A Minibinder for the RuvC Junction Endonuclease, Residue by Residue

Target, the crossover junction endodeoxyribonuclease RuvC from bacteria: MTIILGIDPGSRRTGYGVIRVEGNRHIYLTSGYLDLTSYPACERLRQIFLGLQQLIQSYRPQEAAIEQIFMHENPNSALKLGQARGAAIVALDMPVTEYSARQVKKSVVGIGAANKEQVQYMVKRLLNLSGSLQPDAADALAVALCHAHARNLRNKGVTFR
Starting binder, a minibinder of 80 residues: EEEEEPIFTPEELKEIFENNPDDAIYLRTAAIIALDLGIPLSDEEREYFKEFSSEEFDESDVEIAKKIFKKYFAEIKANQ

Predicted starting complex, target first:
């Protein structure tokens, strides 16, 4: 029915997760991360753009979701993360909905202050995945699941908080 | 090494259910956690939660899951 792409932006690694939504069903399609550490800094933004464009061509998502950045970091790190998010947003070329870390945690676990292990556990259970799941991929899948929940509530006329 | 401690607590399960008792997605999450915690359920209730935590369910599933959780939490309170 609807294919959702979730993005966990990062200047060293950018996580991605793709799911299909069919009513209340959330079906895993793919996940992973773009490893930017093997590229010179000047090429990392281009590699984010190209990698996400290739992903979009392969899975043709209709909706995208990205996690909001936290601005408590030092200015240099915040700038690099903002640049990575910008490259990702441009590559998506579709409406992008942003979610806070609290919104993602509450949506996936039911608790806004959930820890990392709880989030990873619920991502695997909600998508019926076995084995290990790379942390950046898990975070991106959590963003995608959060968006699926928010759109389901919106379709029922309920405000997503 | 393998982790033996529960990932969730009974207090967290209660919080999840009480905050959104009519939301099918949160009830599914709560059912998953309830199975992980091994809360006391009848064989029929446990089998139902296994099915409810699956990919497909309807409005009647929401009402049944709510009933099971309300019974469980009432029993805990009565035993305190």
């Amino acid at each position: 029915m609807t294919i959702i792409l979730g993005i966990d932006p990062g200047s060293r690694r950018t996580g991605y997760g793709v799911i299909r939504v069919e009513g209340n069903r959330h079906i895993y399609l793919t996940s992973g991360y773009l490893d930017l550490t093997s590229y010179p800094a000047c090429e990392r933004l281009r590699q984010i753009f190209l990698g996400l464009q290739q992903l979009i061509q392969s899975y043709r998502p209709q909706e995208a979701a990205i996690e909001q950045i936290f601005m408590h970091e030092n200015p240099n790190s915040a700038l690099k993360l903002g640049q990575a998010r910008g490259a990702a947003i441009v590559a998506l070329d579709m409406p992008v909905t942003e979610y806070s870390a609290r919104q993602v945690k509450k949506s996936v676990v039911g608790i806004g202050a959930a820890n990392k292990e709880q989030v990873q556990y619920m991502v695997k259970r909600l998508l019926n995945l076995s084995g290990s799941l790379q942390p950046d991929a898990a975070d991106a899948l959590a963003v995608a699941l959060c968006h699926a929940h928010a759109r389901n509530l919106r379709n029922k006329g309920v405000t997503f908080r | 090494e393998e982790e033996e401690e529960p990932i969730f607590t009974p207090e967290e399960l209660k919080e999840i259910f009480e905050n959104n008792p009519d939301d099918a997605i949160y009830l599914r999450t709560a059912a998953i956690i309830a199975l992980d915690l091994g809360i006391p359920l009848s064989d029929e209730e446990r089998e139902y939660f296994k099915e409810f935590s699956s990919e497909e369910f309807d409005e009647s599933d929401v009402e049944i899951a709510k009933k099971i959780f309300k019974k469980y939490f009432a029993e805990i309170k009565a035993n305190q």

RuvC cuts the four-way DNA junctions that form during recombination. Its site for this binder had three parts. The first was a polar edge, with Glu22, Gly23, Asn24, Arg25 and His26. The second was a mostly nonpolar stretch formed by Val108, Val109, Ile111, Met122 and Leu126, bordered by Lys106, Gln118, Tyr121 and Arg125. The third was a helical patch with Leu145, Ala148, His149, Asn152 and Leu153. The starting binder met it with a loop at Ile7 and Phe8, two helices carrying residues 12 to 36, and a second loop at residues 55 to 57. Structures and binding outcomes alike were computed; nothing here was measured. Each mutant was compared with the template, the best design up to that point.

The first mutant carried one swap, Phe57Val, in the binder's second loop. Phe57 had packed against the target's Asn24. Predicted binding was stronger, and the swap entered the template. Val57 now made a hydrogen bond to Asn24 through its backbone, and the binder's Arg28 gained one to the same residue, while Glu55 lost its salt bridge with the target's Arg25. A large aromatic ring probably had little to gain from a polar asparagine.

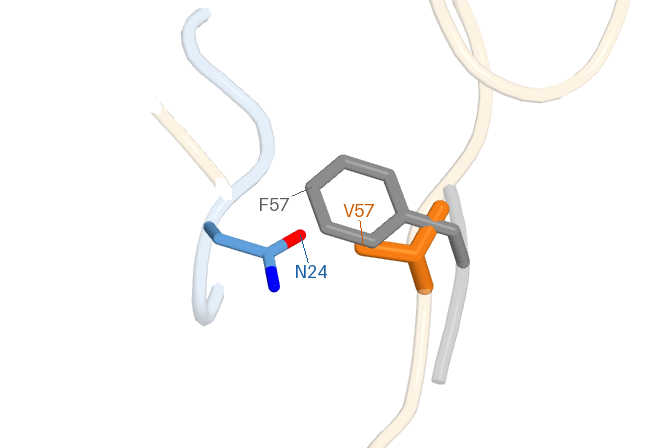
Close-up of Phe57Val beside the target's Asn24, with the old side chain in gray, the new one in orange and the target residue in blue. The close-ups each come from a single predicted structure, whose polar contacts are dashed; the text counts only contacts that most of the models share.

The next mutant combined Ile16Val/Ala24Val/Glu56Gln. In the first helix, Ile16 packed on the target's Gly110 and Ile111. Ala24, in the second helix, only grazed Asn24, and Glu56, in the loop, hydrogen-bonded to the backbone of Asn24 and Arg25. The mutant was expected to be a stronger binder, so all three swaps were carried forward. Val16 kept both of its neighbors, Val24 packed on Asn24, and Gln56 kept only the bond to the backbone of Asn24. The larger side chain at 24 may have helped, but nothing separated the three contributions.

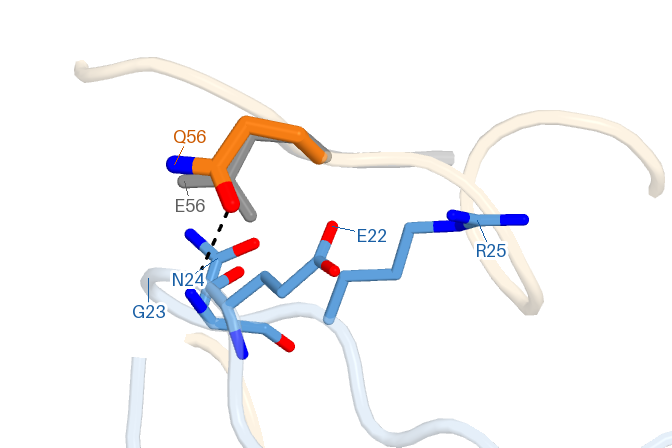
Close-up of Glu56Gln with the target's Glu22, Gly23, Asn24 and Arg25.

Glu15Val/Ile32Tyr followed. Glu15 rested on the target's Ile111, and Ile32, in the middle of the second helix, packed on Met122, Arg125 and Leu126. Predicted affinity fell sharply, and the template stood. Val15 still touched Ile111, but Tyr32 kept only Arg125, and the binder's Asp36 lost its hydrogen bond to Tyr121. The larger, more polar tyrosine was probably a poor match for Met122 and Leu126, though the two swaps were not tested apart.

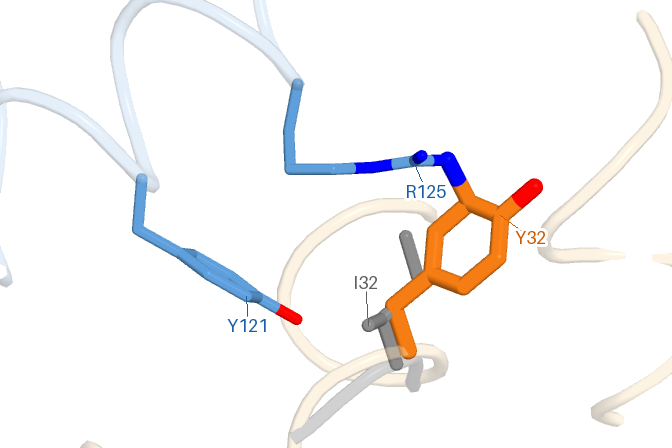
Close-up of Ile32Tyr near the target's Tyr121 and Arg125, with the old binder laid onto the new pose.

Ile7Lys was tried alone. Ile7 sat in the first loop, packed on the target's Gln118 and Tyr121, with its backbone hydrogen-bonded to Gln118. Predicted binding was essentially unchanged, and the template was kept. Lys7 held the backbone bond and the contact with Tyr121 but no longer packed on Gln118. A bond made by the backbone depends little on the side chain, which may explain the tolerance.

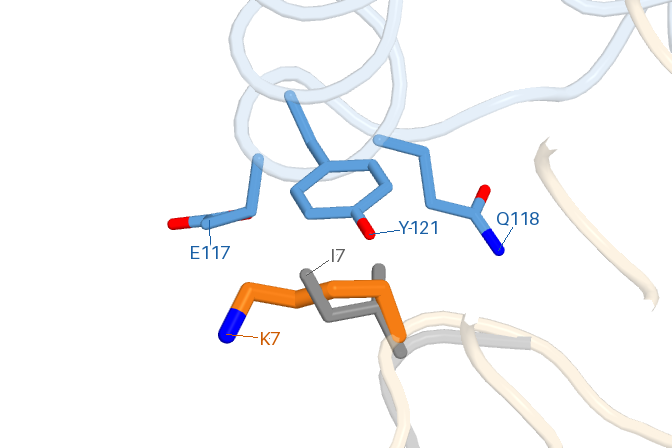
Close-up of Ile7Lys with the target's Glu117, Gln118 and Tyr121.

The following mutant paired Arg28Tyr/Ser54Glu. Arg28, in the second helix, hydrogen-bonded to both the side chain and the backbone of the target's Asn24 and packed on Leu126; Ser54 had only slight contact with Arg25. The pair was predicted to impair binding severely, and neither swap was retained. Tyr28 kept Leu126 but lost both bonds to Asn24, while Glu54 gained hydrogen bonds to His26 and His149. Those new bonds evidently did not make up the loss, for which the missing arginine was a plausible cause.

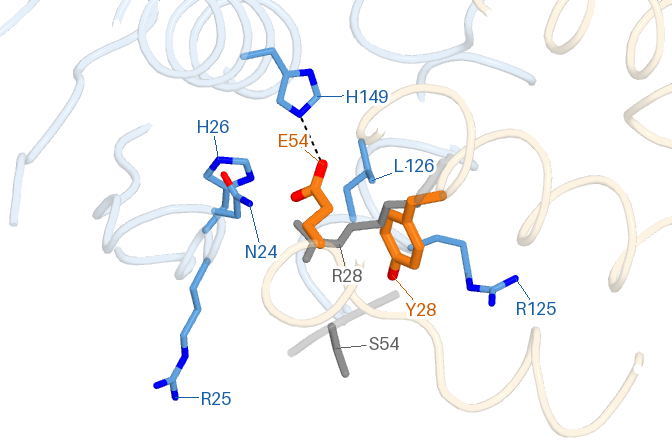
Close-up of Arg28Tyr/Ser54Glu with the target's Asn24, Arg25, His26, Arg125, Leu126 and His149.

Arg28Asp tested the same position by itself, starting from the same arginine contacts with Asn24 and Leu126. It was expected to be a much weaker binder, and the template stayed as it was. Asp28 still touched Leu126 and found a hydrogen bond to His149, but both bonds to Asn24 were gone, as was the one from the backbone of Val57. Aspartate is shorter than arginine and carries the opposite charge, so it probably could not take over that role.

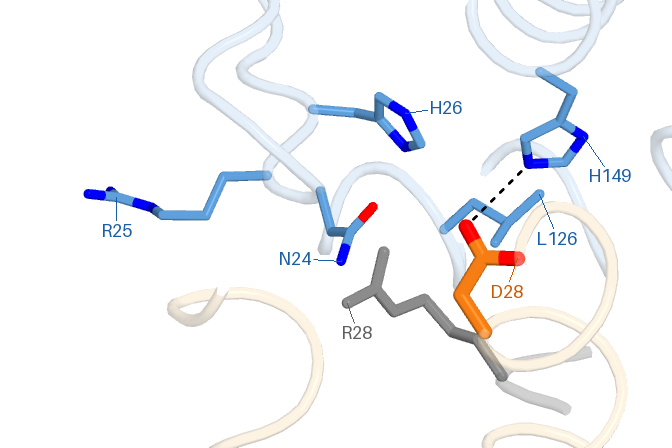
Close-up of Arg28Asp with the target's Asn24, Arg25, His26, Leu126 and His149.

Ile33Met changed a second-helix residue that packed on the target's Met122. Predicted affinity held about level, and the swap was not adopted. Met33 reached Val109 as well as Met122, while the binder's Phe8 gave up its own contact with Val109. Both side chains are nonpolar and similar in size, which fits the small effect.

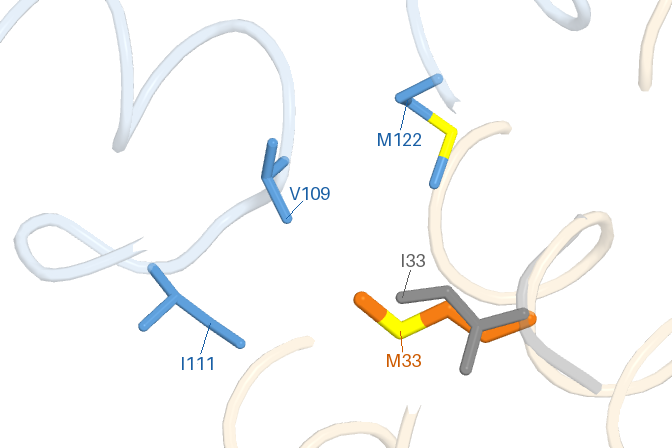
Close-up of Ile33Met with the target's Val109, Ile111 and Met122.

In Phe8His, the swap fell on a loop residue packed against the target's Val109, Gln118, Tyr121 and Met122. The mutant was predicted to bind more weakly, and Phe8 was kept. His8 still met Gln118, Tyr121 and Met122 but lost Val109. Histidine is more polar than phenylalanine, and so probably less at home against valine and methionine.

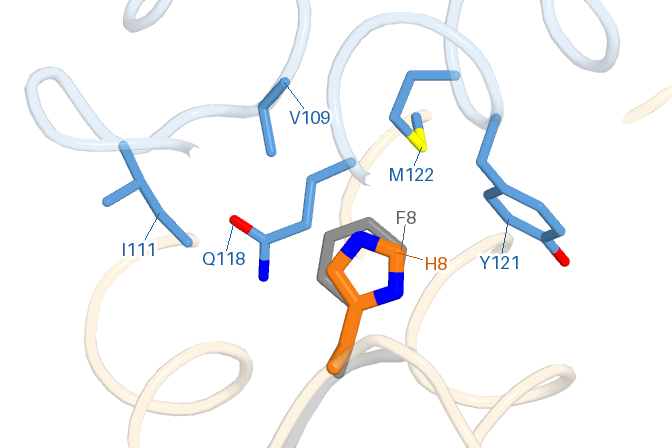
Close-up of Phe8His with the target's Val109, Ile111, Gln118, Tyr121 and Met122.

Val24Phe/Arg28Phe put two aromatic rings on the second helix. Val24 packed on the target's Asn24, and Arg28 held its two hydrogen bonds there along with its contact with Leu126. Predicted binding was far weaker, and the template was unchanged. Phe24 remained against Asn24, and Phe28 touched Leu126 but had no hydrogen bond to offer from its side chain. Losing the arginine was again a likely contributor, though the effect of Phe24 could not be separated.

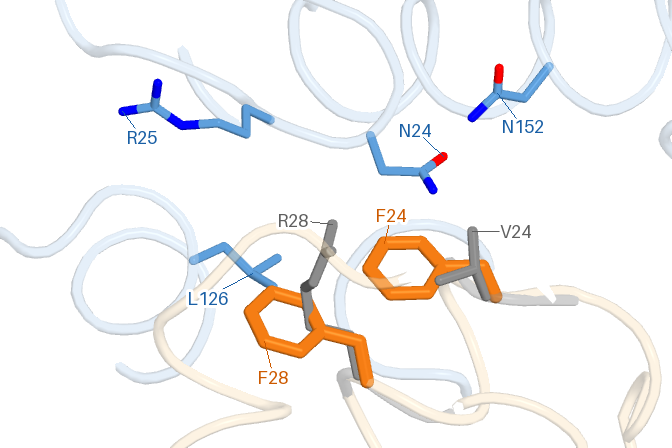
Close-up of Val24Phe/Arg28Phe with the target's Asn24, Arg25, Leu126 and Asn152.

Glu12Ser/Glu15Ile/Asn19Glu altered the first helix. Glu12 packed on the target's Ile111 and hydrogen-bonded to Gln118, Glu15 packed on Ile111, and Asn19 hydrogen-bonded to Lys106 and to the backbone of Gly110. The trio was predicted to impair binding, and none of it was kept. Ser12 and Ile15 made only marginal contact, whereas Glu19 formed a salt bridge with Lys106. Serine was probably too short to replace Glu12, but the share of each swap remained unknown.

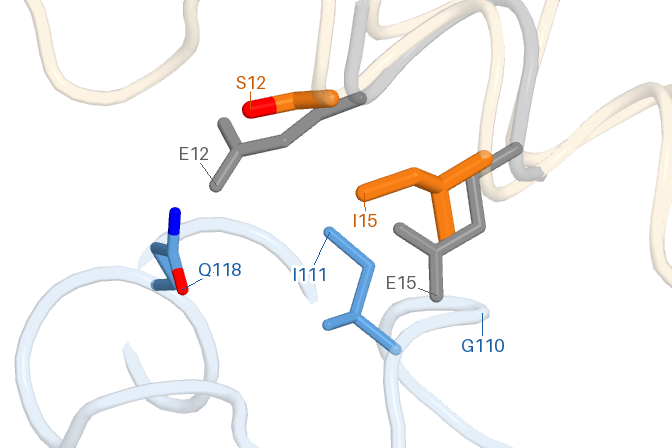
Close-up of Glu12Ser/Glu15Ile with the target's Gly110, Ile111 and Gln118.

Glu12Gln/Val24Ser began from the same Glu12 contacts and from Val24 packed on the target's Asn24. Predicted affinity fell, and the template held. Gln12 preserved the contacts with Ile111 and Gln118, but Ser24 merely skimmed Asn24 and Lys156, and the binder's Asp36 lost touch with Tyr121. The smaller side chain at 24 may have mattered, although the loss of charge at 12 could not be excluded.

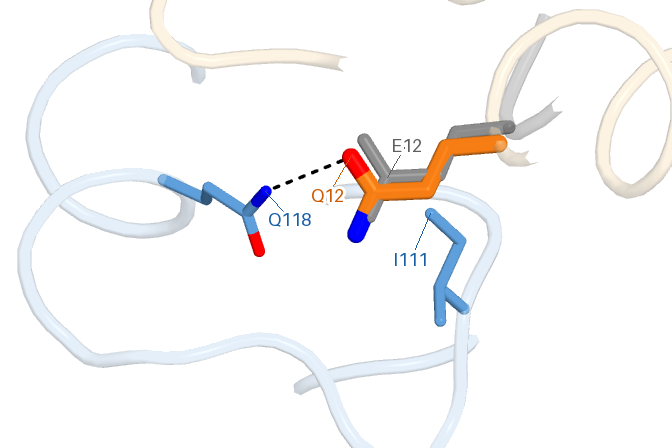
Close-up of Glu12Gln with the target's Ile111 and Gln118.

Asp23Gln/Ile25Leu/Asp36Asn came next. Asp23, just before the second helix, hydrogen-bonded to the target's His149 and packed on it; Ile25 also packed on His149; Asp36 hydrogen-bonded to and packed on Tyr121. The mutant was expected to be a much weaker binder, and the template remained in place. The model could not place this binder reliably, so there were no trustworthy new contacts to explain the drop or divide it among the swaps.

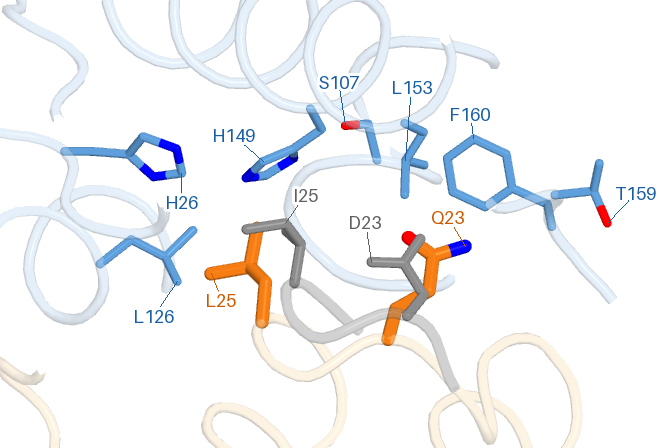
Close-up of Asp23Gln/Ile25Leu with the target's His26, Ser107, Leu126, His149, Leu153, Thr159 and Phe160.

Ile25Phe/Ser54Thr revisited position 25, where Ile25 packed on the target's His149, and position 54, where Ser54 lay lightly near Arg25. Predicted binding was stronger, and both swaps joined the template. Phe25 spread over His26, Ala148, His149 and Asn152, while Thr54 made only slight contacts. Glu55 also recovered its salt bridge with Arg25. The broad aromatic side chain probably suited this patch, with its two histidines, but Ser54Thr was never tested separately.

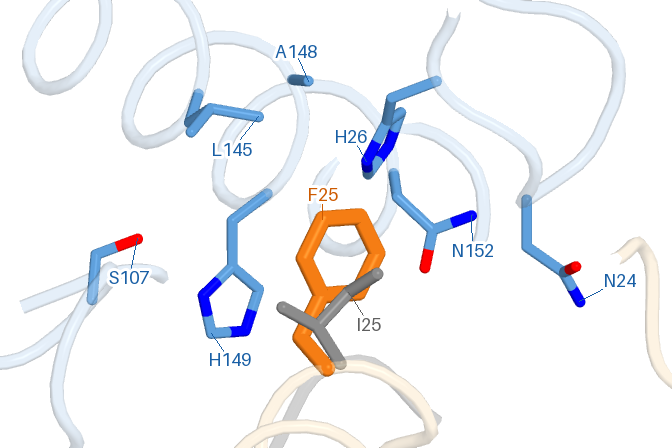
Close-up of Ile25Phe with the target's Asn24, His26, Ser107, Leu145, Ala148, His149 and Asn152.

Asp23Glu/Ile33Phe/Ser53Leu was built on that updated template. Asp23 bonded to and packed on the target's His149, Ile33 packed on Met122, and Ser53 hardly met Leu126. The mutant was predicted to be a weaker binder and was set aside. Glu23 kept its hydrogen bond but packed on Leu153 instead, Phe33 added Val109, and Leu53 made little contact. Elsewhere, Asn19 lost its bond to Lys106 and Phe8 its contact with Val109. The contacts did not show which swap was responsible.

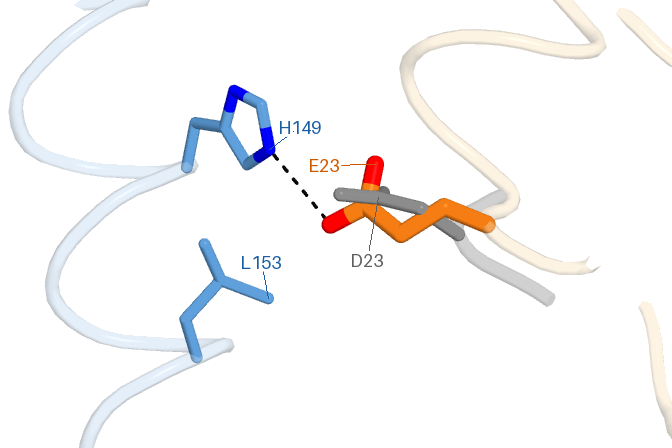
Close-up of Asp23Glu with the target's His149 and Leu153.

Ile7Lys/Ile33Met joined two swaps already seen singly. Ile7 now packed on the target's Glu117, Gln118 and Tyr121, with its backbone bonded to Gln118, and Ile33 packed on Met122. Predicted affinity barely moved, and the template was retained. Lys7 kept the backbone bond and Tyr121, and Met33 touched Val109 and Met122. Asn19 lost its bonds to Lys106 and Gly110, yet the prediction did not suffer. The result agreed with the tolerance each swap had shown alone.

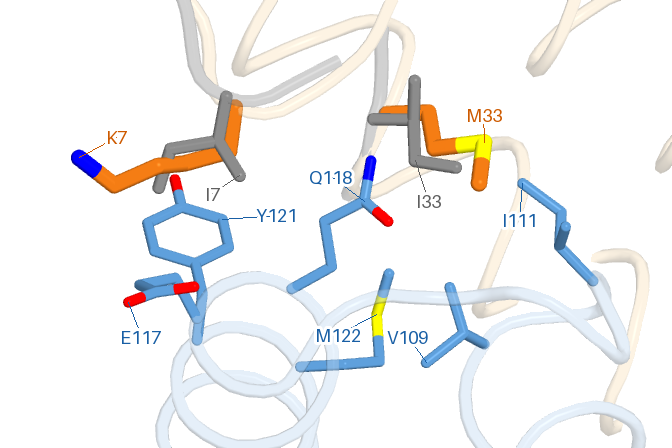
Close-up of Ile7Lys/Ile33Met with the target's Val109, Ile111, Glu117, Gln118, Tyr121 and Met122.

Glu12Arg/Asp23Glu/Asp36Glu changed three acidic residues. Glu12 touched the target's Ile111 and Gln118, Asp23 held His149, and Asp36 packed on Tyr121. Predicted binding was weaker, and the template did not change. Arg12 kept Ile111 but lost the bond to Gln118; Glu23 kept its bond to His149 while packing on Leu153; Glu36 gained a hydrogen bond to Tyr121. The reversed charge at 12 may have contributed, but the swaps were not separated.

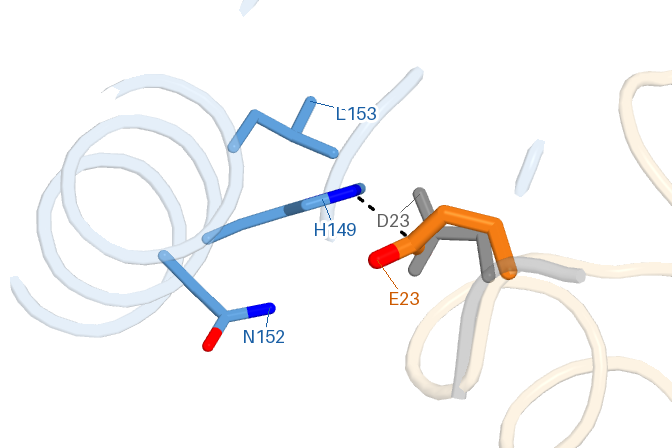
Close-up of Asp23Glu with the target's His149, Asn152 and Leu153.

Ile7Phe/Glu15Leu/Val16Ile enlarged or greased three positions. Ile7 packed on the target's Glu117, Gln118 and Tyr121, Glu15 brushed Gly110 and Ile111, and Val16 packed on those same two residues. The mutant was predicted to bind less strongly, and the template was left alone. Phe7 kept its backbone bond but no longer packed on Gln118, Leu15 grazed Ile111, and Ile16 matched the contacts of Val16. Such small changes did not account for the drop.

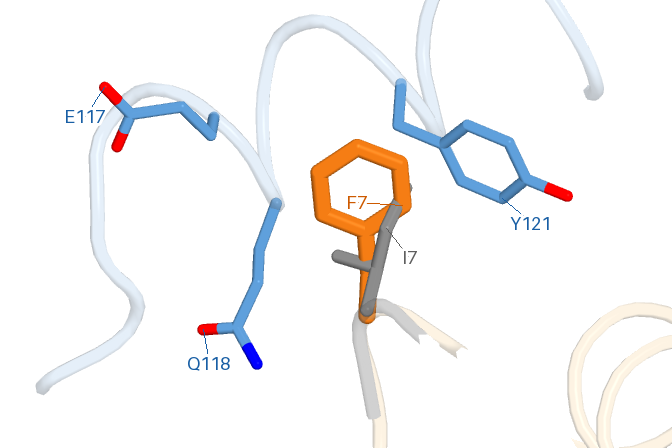
Close-up of Ile7Phe with the target's Glu117, Gln118 and Tyr121.

Ile7Leu/Thr29Arg/Gln56Glu again included the first loop. Ile7 had the contacts just described, Thr29 hydrogen-bonded to the backbone of the target's Val108 and packed on Val109 and Met122, and Gln56 bonded to the backbone of Asn24 and Arg25. Predicted binding was much the same, and the template stood. Leu7 and Glu56 preserved their predecessors' contacts. Arg29 bonded to the backbone of Ser107 and Val108 and also packed on Leu126, perhaps at a cost that canceled the benefit of its longer reach.

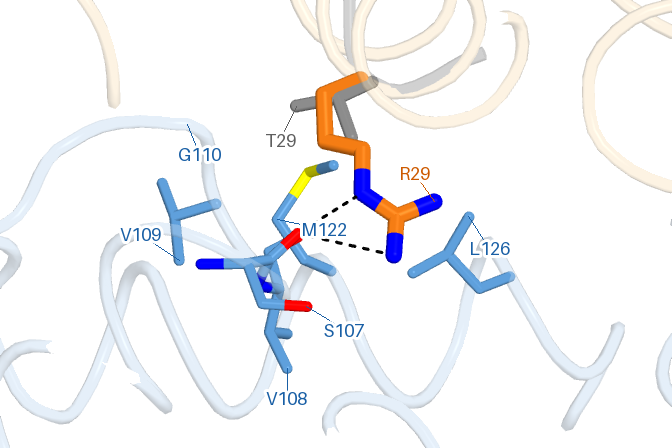
Close-up of Thr29Arg with the target's Ser107, Val108, Val109, Gly110, Met122 and Leu126.

The best design overall was therefore the template formed with Ile25Phe/Ser54Thr. It carried Ile16Val, Ala24Val, Ile25Phe, Ser54Thr, Glu56Gln and Phe57Val, and its predicted binding was far stronger than that of the starting binder.

Best design: EEEEEPIFTPEELKEVFENNPDDVFYLRTAAIIALDLGIPLSDEEREYFKEFSTEQVDESDVEIAKKIFKKYFAEIKANQ

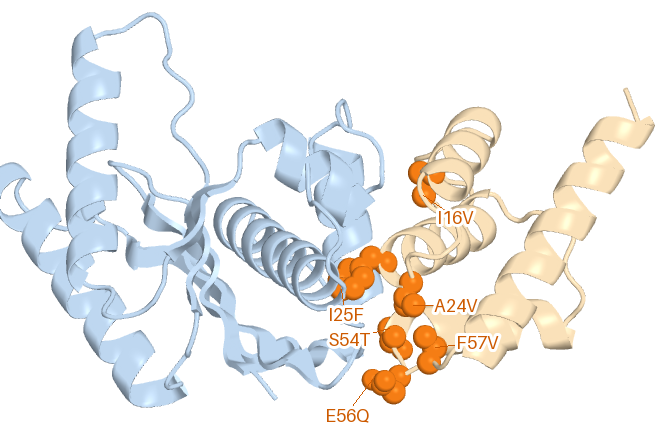
The whole final complex, with the target in pale blue, the binder in pale orange and the side chains that differ from the start shown as orange spheres.

For this target, the predictions favored a binder that matched each part of the site in kind. At the polar edge, Arg28 was the clearest requirement: aspartate alone was much weaker, and tyrosine and phenylalanine appeared only in much weaker combinations. Nearby, compact Val57 was preferred to phenylalanine. Val24 looked like a suitable middle size, since serine and phenylalanine both came in weaker mutants, though never alone. Position 56 was less certain, because glutamine arrived in a stronger combination but a return to glutamate came in one that changed little.

Against the target's Val109, Met122 and Leu126, nonpolar side chains were favored. Phe8 was better than histidine, and Ile32 probably better than tyrosine. Position 33 accepted isoleucine or methionine, while phenylalanine there came only in a weaker combination. Position 7 tolerated lysine and, in company, leucine, and Thr29 could apparently give way to arginine without gain. Over the target's His26 and His149, a broad aromatic residue at 25 was the best choice seen, with some credit possibly due to Thr54.

The acidic residues Glu12, Glu15, Asp23 and Asp36 were best left in place, as was Asn19. Every mutant that replaced any of them was predicted to be weaker, but always with other swaps present, so this was caution rather than proof. The predictions warned most clearly against giving up Arg28, and against assuming that a new hydrogen bond or a larger side chain would by itself repay a lost contact.